# Tuning a minibinder against a DUF4276 family protein

The target is a DUF4276 family protein from Bacteroidales.

Target sequence: MKAKIIHVLCEGQTEQGFVEEVLRPYLQAQGVAGVKSILITTNKKKNARGGMLSYAHAVTDLELLRKMKMDGEYERHVFTTMFDLYALPDDFPGYEAAKAIGEPYARVAALETAFAEAINDGRFIPYIQLHEFEALLFCGIDYLAKRYPGCEKRCEQLKKDLEKTGNPELINNSPETAPSKRIIKAIEGDKKQHYNYNKPATGKDVTKSIGMDELRARCSHFNEWIEKLIKS

Starting binder: MTKEEIEVVRKFFFFTLKLAKREMPKYGWKMTPEERADYAADRVIRFYLRNMPEEEREEKRKELEEVMEELKKEYLSQ

Predicted complex (target, then binder):
């Protein structure tokens, strides 16, 4: 019986915090021996905003993981990602073809298929978050409001935004209407409260309060990822 | 850091440099030697620290950064 170690290549500190604080304990309760995270590398000189500048970063980091983590007598390795669809670079595998796909679940599946084919390793399970990490926070807007007392009324607008689709994963990804932009508006928009929205801390705290069972129940693409990680 | 630990991270650093030199240009990403050294150093540090208890990480990071500065200098002088 080999111990399964899952390696998650994370787009940013928010995803890394989620993986370490929320995903890891959950998967370990399911029998996974270890869950480890790695932030993607950025080139500070060419990308002052951080994040994934080019597919070259993802493939090089994955190749490094694949070369350094070989299955042994007592352990085996699974590699996965947590990248935002909104933030993918335009040189990502299948990016141009996927632009023609209007339905979000079909689009993200096409990108993940192209990514899996490009890496070509049976231990690799791609995951691209639809549309960005903050979509998950819409699963528990009351927990978000609790973390930022005084913002309850503006957080009611987030509930109305969710009602339009009924689905956190379908809250759209335009630069002006992305899930993160809506949350920042709700939290930082009250001049009396003077909050600064902290993405990594809020992300891990709120998703921890929501819990993995609720995230999986509300987000079918996310749930499919978790099922693949457990079955792998 | 012990001599054995330094040798392990040295091998990792140069392996990572070789990998980056081979792979990044395939996708149109051209690195200067300095950029490649910075990339390799960052990878070594992050991969090493993720296997350590959190309370030990900050002190070890400082040790690793000193070693990486020496390794970067070695590479860039070649």
């Amino acid at each position: 019986m080999k111990a399964k170690i899952i390696h998650v290549l994370c787009e940013g500190q928010t995803e890394q915090g989620f993986v370490e604080e929320v995903l890891r304990p959950y998967l370990q309760a399911q029998g996974v021996a270890g869950v480890k995270s790695i932030l993607i590398t950025t080139n500070k000189k060419k990308n002052a905003r951080g994040g994934m500048l080019s597919y070259a970063h993802a493939v090089t980091d994955l190749e490094l993981l694949r070369k350094m983590k070989m299955d042994g007598e007592y352990e085996r390795h699974v590699f996965t990602t947590m990248f935002d669809l909104y933030a993918l670079p335009d040189d990502f595998p299948g990016y141009e073809a996927a632009k023609a796909i209007g339905e979000p679940y079909a689009r993200v599946a096409a990108l993940e298929t192209a990514f899996a084919e490009a890496i070509n390793d049976g231990r690799f399970i791609p995951y691209i978050q639809l549309h960005e990490f903050e979509a998950l926070l819409f699963c528990g807007i009351d927990y978000l409001a609790k973390r930022y007392p005084g913002c309850e009324k503006r957080c009611e607008q987030l509930k109305k935004d969710l009602e339009k689709t009924g689905n956190p994963e379908l809250i759209n990804n335009s630069p002006e209407t992305a899930p993160s932009k809506r949350i920042i508006k709700a939290i930082e928009g009250d001049k009396k409260q003077h909050y600064n929205y902290n993405k990594p801390a809020t992300g891990k705290d709120v998703t921890k309060s929501i819990g993995m069972d609720e995230l999986r129940a509300r987000c079918s693409h996310f749930n499919e990822w978790i099922e693949k990680l457990i079955k792998s | 850091m012990t001599k054995e630990e330094i040798e392990v991270v040295r091998k990792f650093f140069f392996f990572t440099l070789k990998l980056a030199k081979r792979e990044m240009p395939k996708y149109g990403w051209k690195m200067t030697p300095e950029e490649r050294a910075d990339y390799a150093a960052d990878r070594v540090i992050r991969f090493y620290l993720r296997n350590m208890p959190e309370e030990e990480r900050e002190e070890k990071r400082k040790e690793l950064e000193e070693v990486m500065e020496e390794l970067k200098k070695e590479y860039l002088s070649q």

All structures and outcomes here are computed predictions, and none has been checked at the bench.

## The aromatic contacts

The first mutant is Y27→F/Y39→A. In the starting design, our initial template, binder Y27 on helix 1 rests against target Y55, A56 and V59. Binder Y39 on helix 2 touches target T41 and T60 and hydrogen bonds to D61.

The pair is expected to lower affinity, and the mutant cannot be placed reliably on the target. Losing both the ring and the hydroxyl of Y39 is a plausible cause, but the smaller edit at 27 could contribute too.

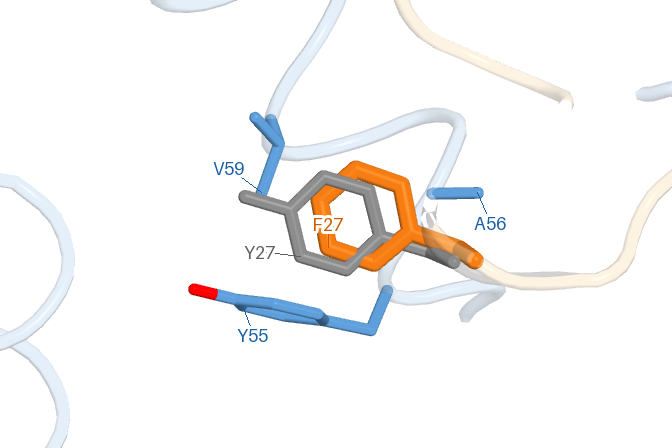
Y27→F beside target Y55, A56 and V59, with the old side chain in gray, the new one in orange and target residues in blue. Only one of the repeated predictions is pictured each time, with dashes for its possible hydrogen bonds; the description keeps to bonds found in a majority of the models.

Next is F15→I/W29→Y. Binder F15 on helix 1 lies against target L64 and K67, while W29, in the loop after that helix, contacts target K46, L53, S54, A56 and H57.

These edits are predicted to leave the binder holding on less tightly. No dependable bound structure emerges. Isoleucine may cover target L64 less well than a phenyl ring does, though its effect cannot be separated from the loop edit.

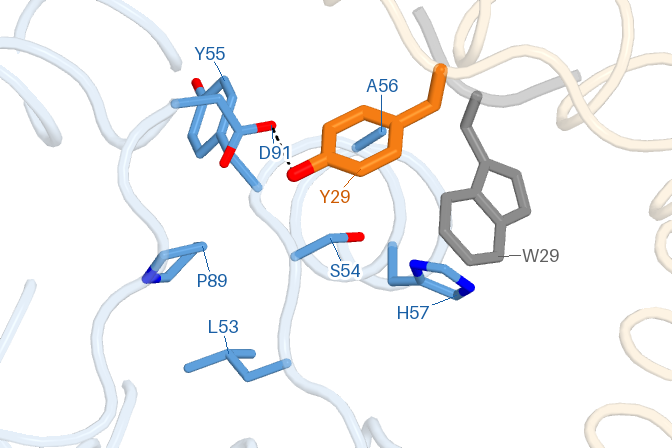
W29→Y near target L53, S54, A56 and H57.

## The C-terminal end of helix 1

E23→N changes a binder glutamate that only grazes target T60.

Predicted binding improves, and this mutant becomes the template. N23 hydrogen bonds to target T60 and E63, although binder R43 loses its packing against target T41. The likely explanation is that a neutral amide can donate a hydrogen bond to E63, whereas another carboxylate would tend to repel it.

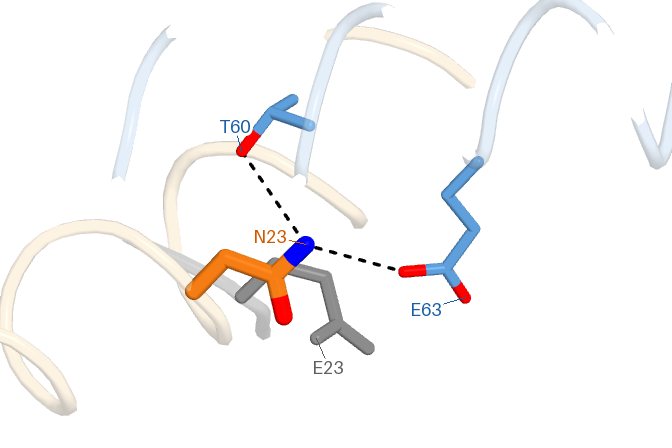
E23→N beside target T60 and E63.

M24→V alters the neighboring binder residue, which leans on target A56 and H57.

Compared with the template, the computed outcome is a loss, and the binding geometry becomes uncertain. Valine is shorter than methionine and less comfortable in a helix, so either reach or local structure could suffer.

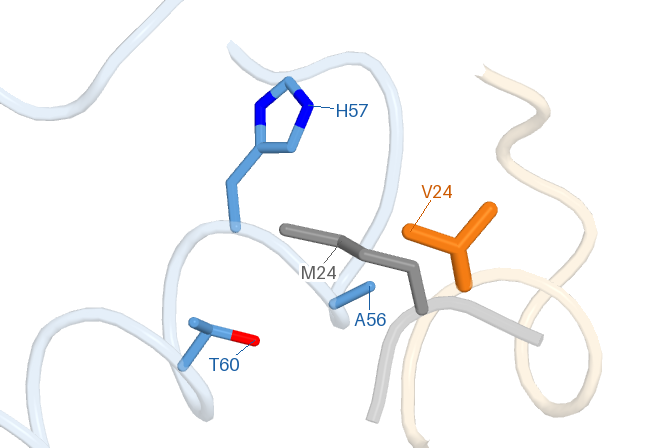
M24→V near target A56, H57 and T60.

## Around target M68 and K69

V8→Y/R50→S edits both helices. Binder V8 has no consistent contact with the target, while R50 hydrogen bonds to target H7 and lies against H7 and K36.

Introducing the pair raises predicted affinity by a large margin, and both edits enter the template. Y8 rests on target M68 and hydrogen bonds to its backbone, while S50 touches target I38 and hydrogen bonds to K69. Binder F12, Y27 and F47 pick up target K67, D91 and D61, respectively, as binder R43 lets go of target L64 and binder N51 of target K36.

Tyrosine plausibly reaches a surface that valine cannot, and serine removes a positive charge that sits near target K69 in the starting design. Neither edit is tried alone, so the credit cannot be divided.

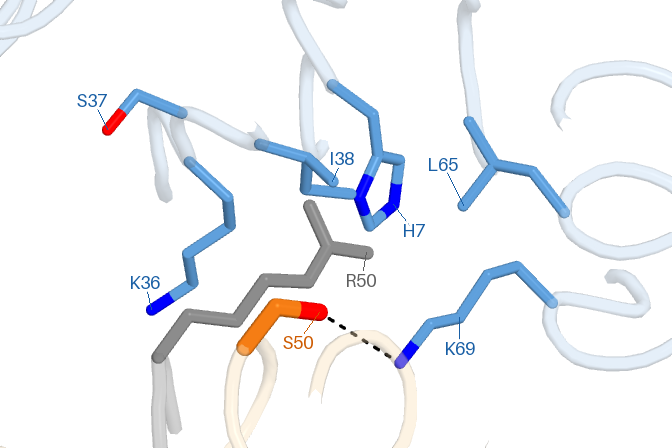
R50→S among target H7, K36, I38 and K69.

R22→K/F47→L makes two conservative swaps. Binder R22 forms a salt bridge with target E63. F47, on helix 2, sits among target I38, D61, L64, L65 and M68, with a backbone hydrogen bond to K69.

For target binding, the modelled result is a loss relative to the template. K22 keeps the salt bridge and L47 keeps everything except the D61 contact, while binder W29 slips off target S54. Leucine may fit less snugly, or lysine may pair less well, but such modest contact changes do not settle it.

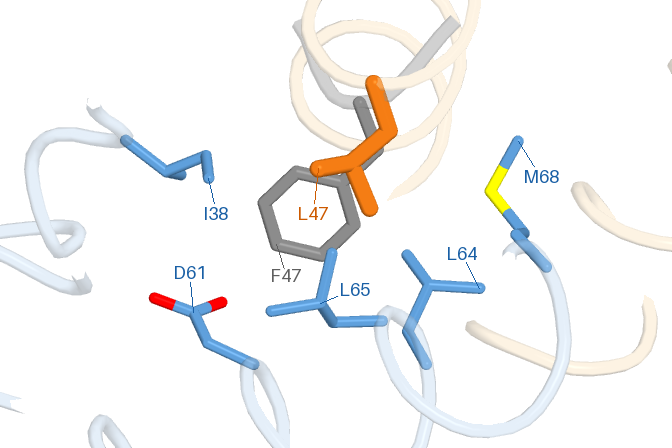
F47→L among target I38, D61, L64, L65 and M68.

Y48→I replaces a helix 2 tyrosine that just brushes target M68.

This edit is expected to leave affinity about intact, and the template keeps Y48. Isoleucine makes similarly faint contact, and binder N23 gains a contact with target V59. Position 48 seems too peripheral for this swap to matter.

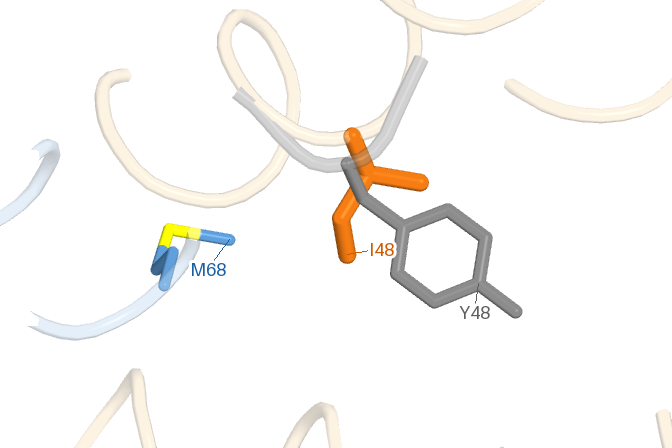
Y48→I beside target M68.

## From helix 1 into the loop

N23→E restores the starting glutamate in place of the asparagine that hydrogen bonds to target T60 and E63.

The reversion is predicted to loosen binding. E23 only skims target V59 and T60, and the hydrogen bonds disappear. Seeing the same preference in both directions, on different templates, supports the idea that this spot suits a compact hydrogen bond donor.

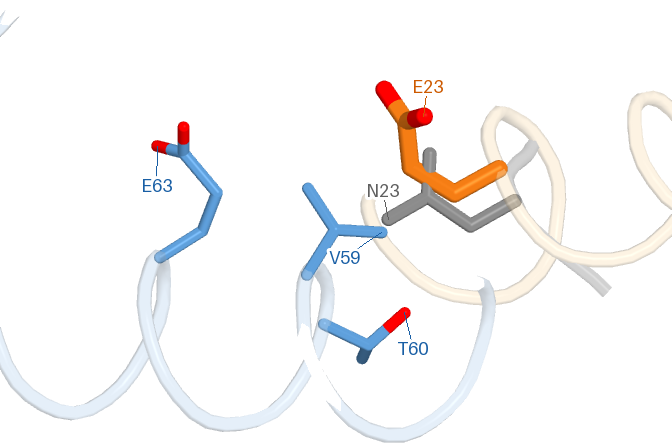
N23→E near target V59, T60 and E63.

M24→D puts an acid where the template's methionine contacts target A56, H57 and T60.

Modelled binding worsens. D24 makes no lasting contact, and its neighbors shift: binder Y27 trades target D91 for V59, and binder W29 trades target S54 for T60. Together with the valine result, this suggests that position 24 needs a long, nonpolar side chain that sits well in a helix.

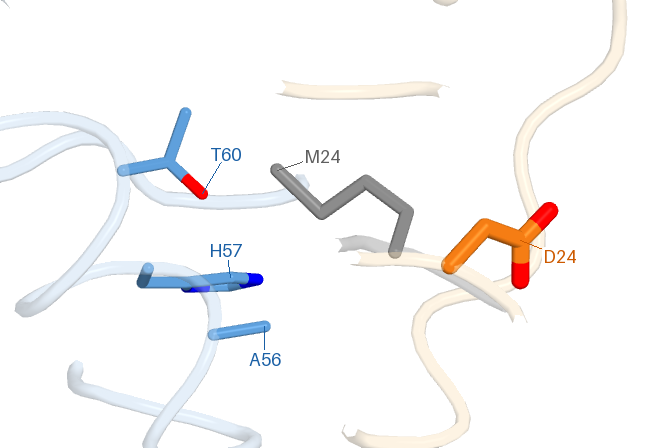
M24→D near target A56, H57 and T60.

W29→V shrinks the binder's loop tryptophan, which in this template lies against target N43, K46 and S54.

The predicted outcome is a gain, so V29 is carried forward. Valine only lightly touches target S54, A56 and H57, and a salt bridge appears elsewhere between binder E54 and target R24. The local contacts do not explain the gain, though a smaller residue might let the loop settle more easily. A large side chain can touch plenty of surface without being the best fit.

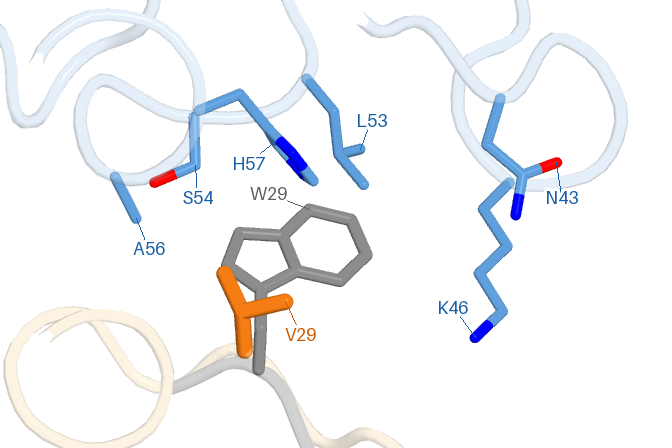
W29→V near target N43, K46, S54, A56 and H57.

## The polar contacts of helix 2

N23→R/R43→K changes a polar contact on each helix. Binder N23 hydrogen bonds to target T60 and E63. Binder R43 hydrogen bonds to target T41 and the L39 backbone, forms a salt bridge with D61, and lies against T41 and D61.

Introducing these edits sharply lowers computed affinity. R23 forms a salt bridge with target E63 but lacks the bond to T60. K43 keeps target T41 and D61 and touches L64, but misses the L39 backbone. Binder S50 also loses target I38.

Arginine's broad guanidinium group can bridge acceptors that lysine's amine may not span, and at 23 it may simply be too long. Either edit could account for much of the drop.

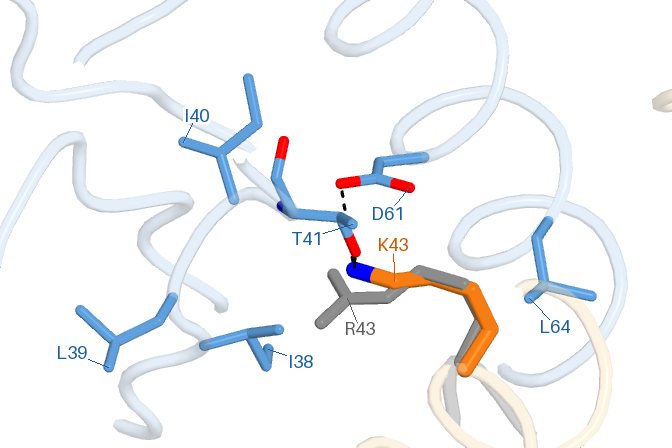
R43→K among target L39, T41, D61 and L64.

N51→S shortens a binder residue that both hydrogen bonds to target K69 and rests against it.

Predicted binding comes out about level with the template, which stays unchanged. S51 gives up the packing but retains the hydrogen bond, suggesting that a small polar group is enough here.

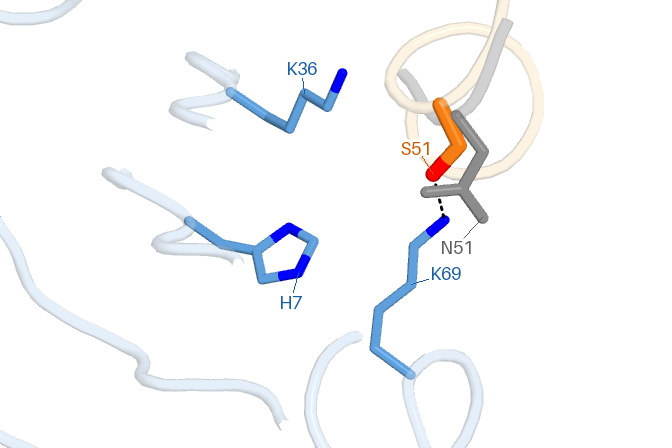
N51→S near target H7, K36 and K69.

## The patch around target L64 and its edges

In F12→E/E35→F, the helix 1 edit replaces a ring covering target L64, K67 and M68. Binder E35, on helix 2, has no persistent target contact.

The pair is expected to lower affinity substantially. E12 forms a salt bridge with target K67 and still touches M68, but loses L64, while F35 finds no steady partner. Binder M31 gains target H57, and the bridge from binder E54 to target R24 breaks. An exposed ion pair is probably poor compensation for lost hydrophobic burial, although F35 may also carry a cost.

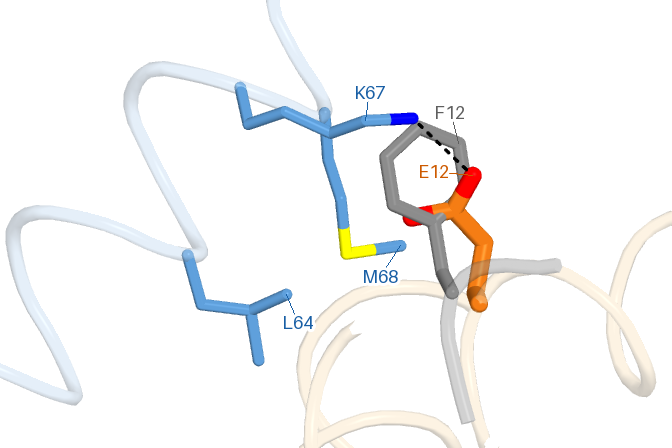
F12→E beside target L64, K67 and M68.

F12→V replaces the same ring over target L64, K67 and M68, this time as a lone edit.

This mutant is predicted to bind less tightly. V12 reaches only target M68. Binder T16 loses target L64, binder M24 loses target T60, and the binder's F47 backbone loses its bond to target K69, although binder Y39 gains target H57. Being nonpolar is apparently insufficient at 12: the side chain also needs the size to span the patch.

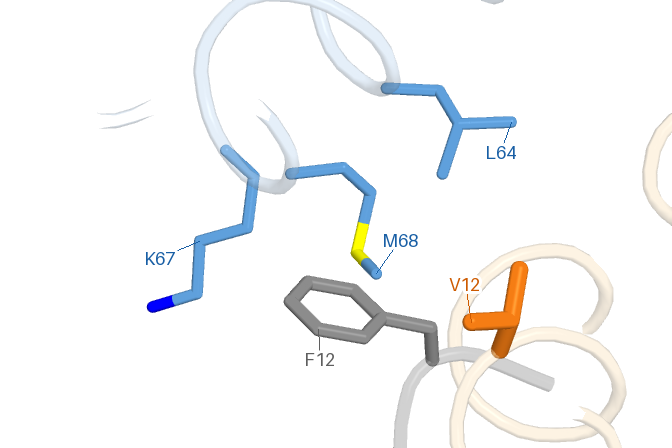
F12→V beside target L64, K67 and M68.

F47→I/N51→S returns to helix 2. Binder F47 contacts target I38, D61, L64, L65 and M68 and bonds to K69 through its backbone, while binder N51 touches and hydrogen bonds to that same lysine.

Computed binding improves, and both edits join the template. I47 keeps the hydrophobic partners but drops target D61 and the backbone bond, and S51 still bonds to target K69. Because N51→S alone is neutral on the same template, isoleucine probably drives the gain, possibly with help from serine. Its branching may fit better, though the contacts do not show why. Leucine reaches the same hydrophobic residues in the earlier mutant, but R22→K clouds that comparison.

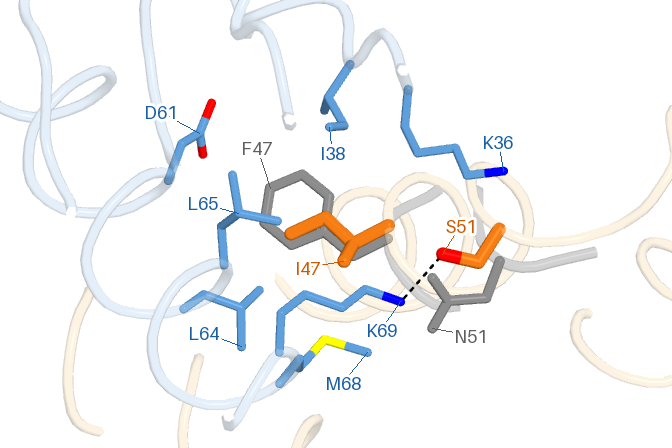
F47→I/N51→S among target I38, L64, L65, M68 and K69.

Y27→K/V44→D adds a charge to each helix. Binder Y27 lies against target Y55, A56 and D91, and binder V44 makes glancing contact with target L64 and M68.

Against the template, the predicted outcome is a heavy loss, with no trustworthy placement on the target. Lysine lacks the flat surface of tyrosine, and aspartate brings a charge next to a hydrophobic patch while possibly weakening helix 2. Either or both could be responsible.

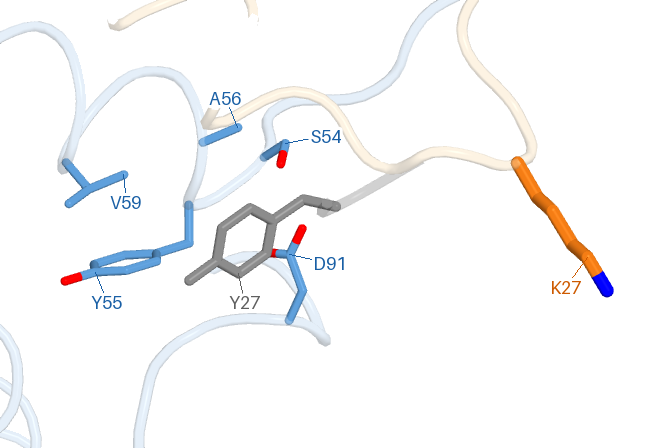
Y27→K, overlaid on the earlier design's pose, near target Y55, A56, V59 and D91.

R46→N changes a helix 2 arginine that scarcely reaches target L39.

Introducing it keeps modelled affinity about the same, and the template retains R46. N46 has no stable target contact, which fits a position that contributes little to the interface.

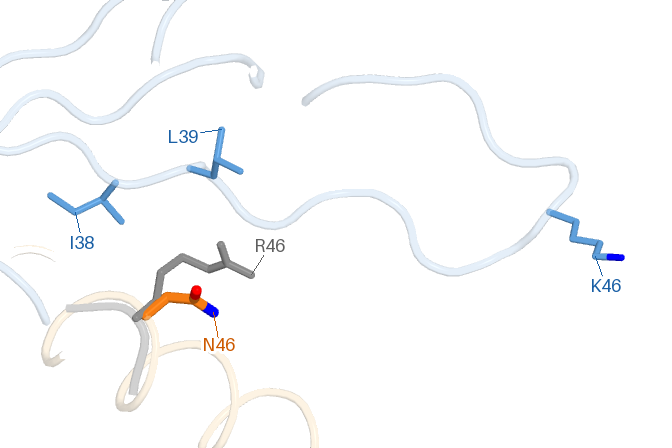
R46→N near target I38, L39 and K46.

## The interface as a whole

The best design is the template established by F47→I/N51→S. It carries V8→Y/E23→N/W29→V/F47→I/R50→S/N51→S and is predicted to bind far better than the start.

Final binder: MTKEEIEYVRKFFFFTLKLAKRNMPKYGVKMTPEERADYAADRVIRIYLSSMPEEEREEKRKELEEVMEELKKEYLSQ

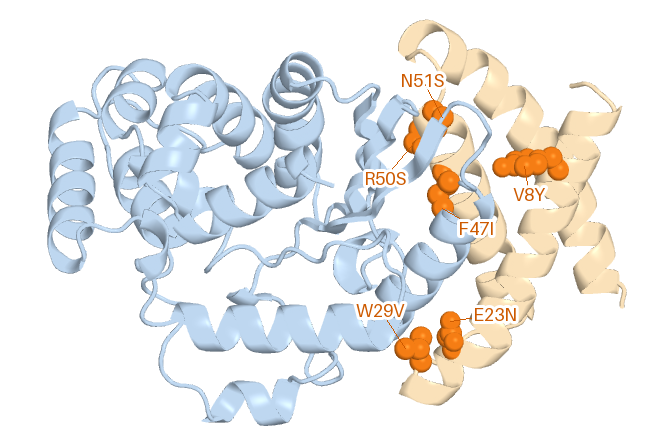
The final complex, with the target in pale blue, the binder in pale orange and side chains that differ from the start as orange spheres.

The predictions favor broad hydrophobic coverage of target L64, M68 and their neighbors, supplied by binder Y8, F12, F15, T16, L19 and I47. Position 12 appears to need a large side chain, while isoleucine suits 47. Near target Y55, A56 and H57, they favor a long nonpolar residue at binder position 24 and valine over tryptophan at 29. Y27 is worth keeping, although it is only ever edited alongside another residue.

The favored polar contacts are specific: binder N23 bonding to target T60 and E63, binder R22 pairing with target E63, and binder Y39 and R43 engaging target D61, with that arginine also reaching the target's L39 backbone. Small neutral residues suit binder positions 50 and 51 near target K69, and positions 46 and 48 tolerate the swaps tried.

The predictions argue against shrinking binder F12 or M24, placing an acid beside target E63 or the hydrophobic patch, and giving up packing or well-placed hydrogen bonds for a new salt bridge.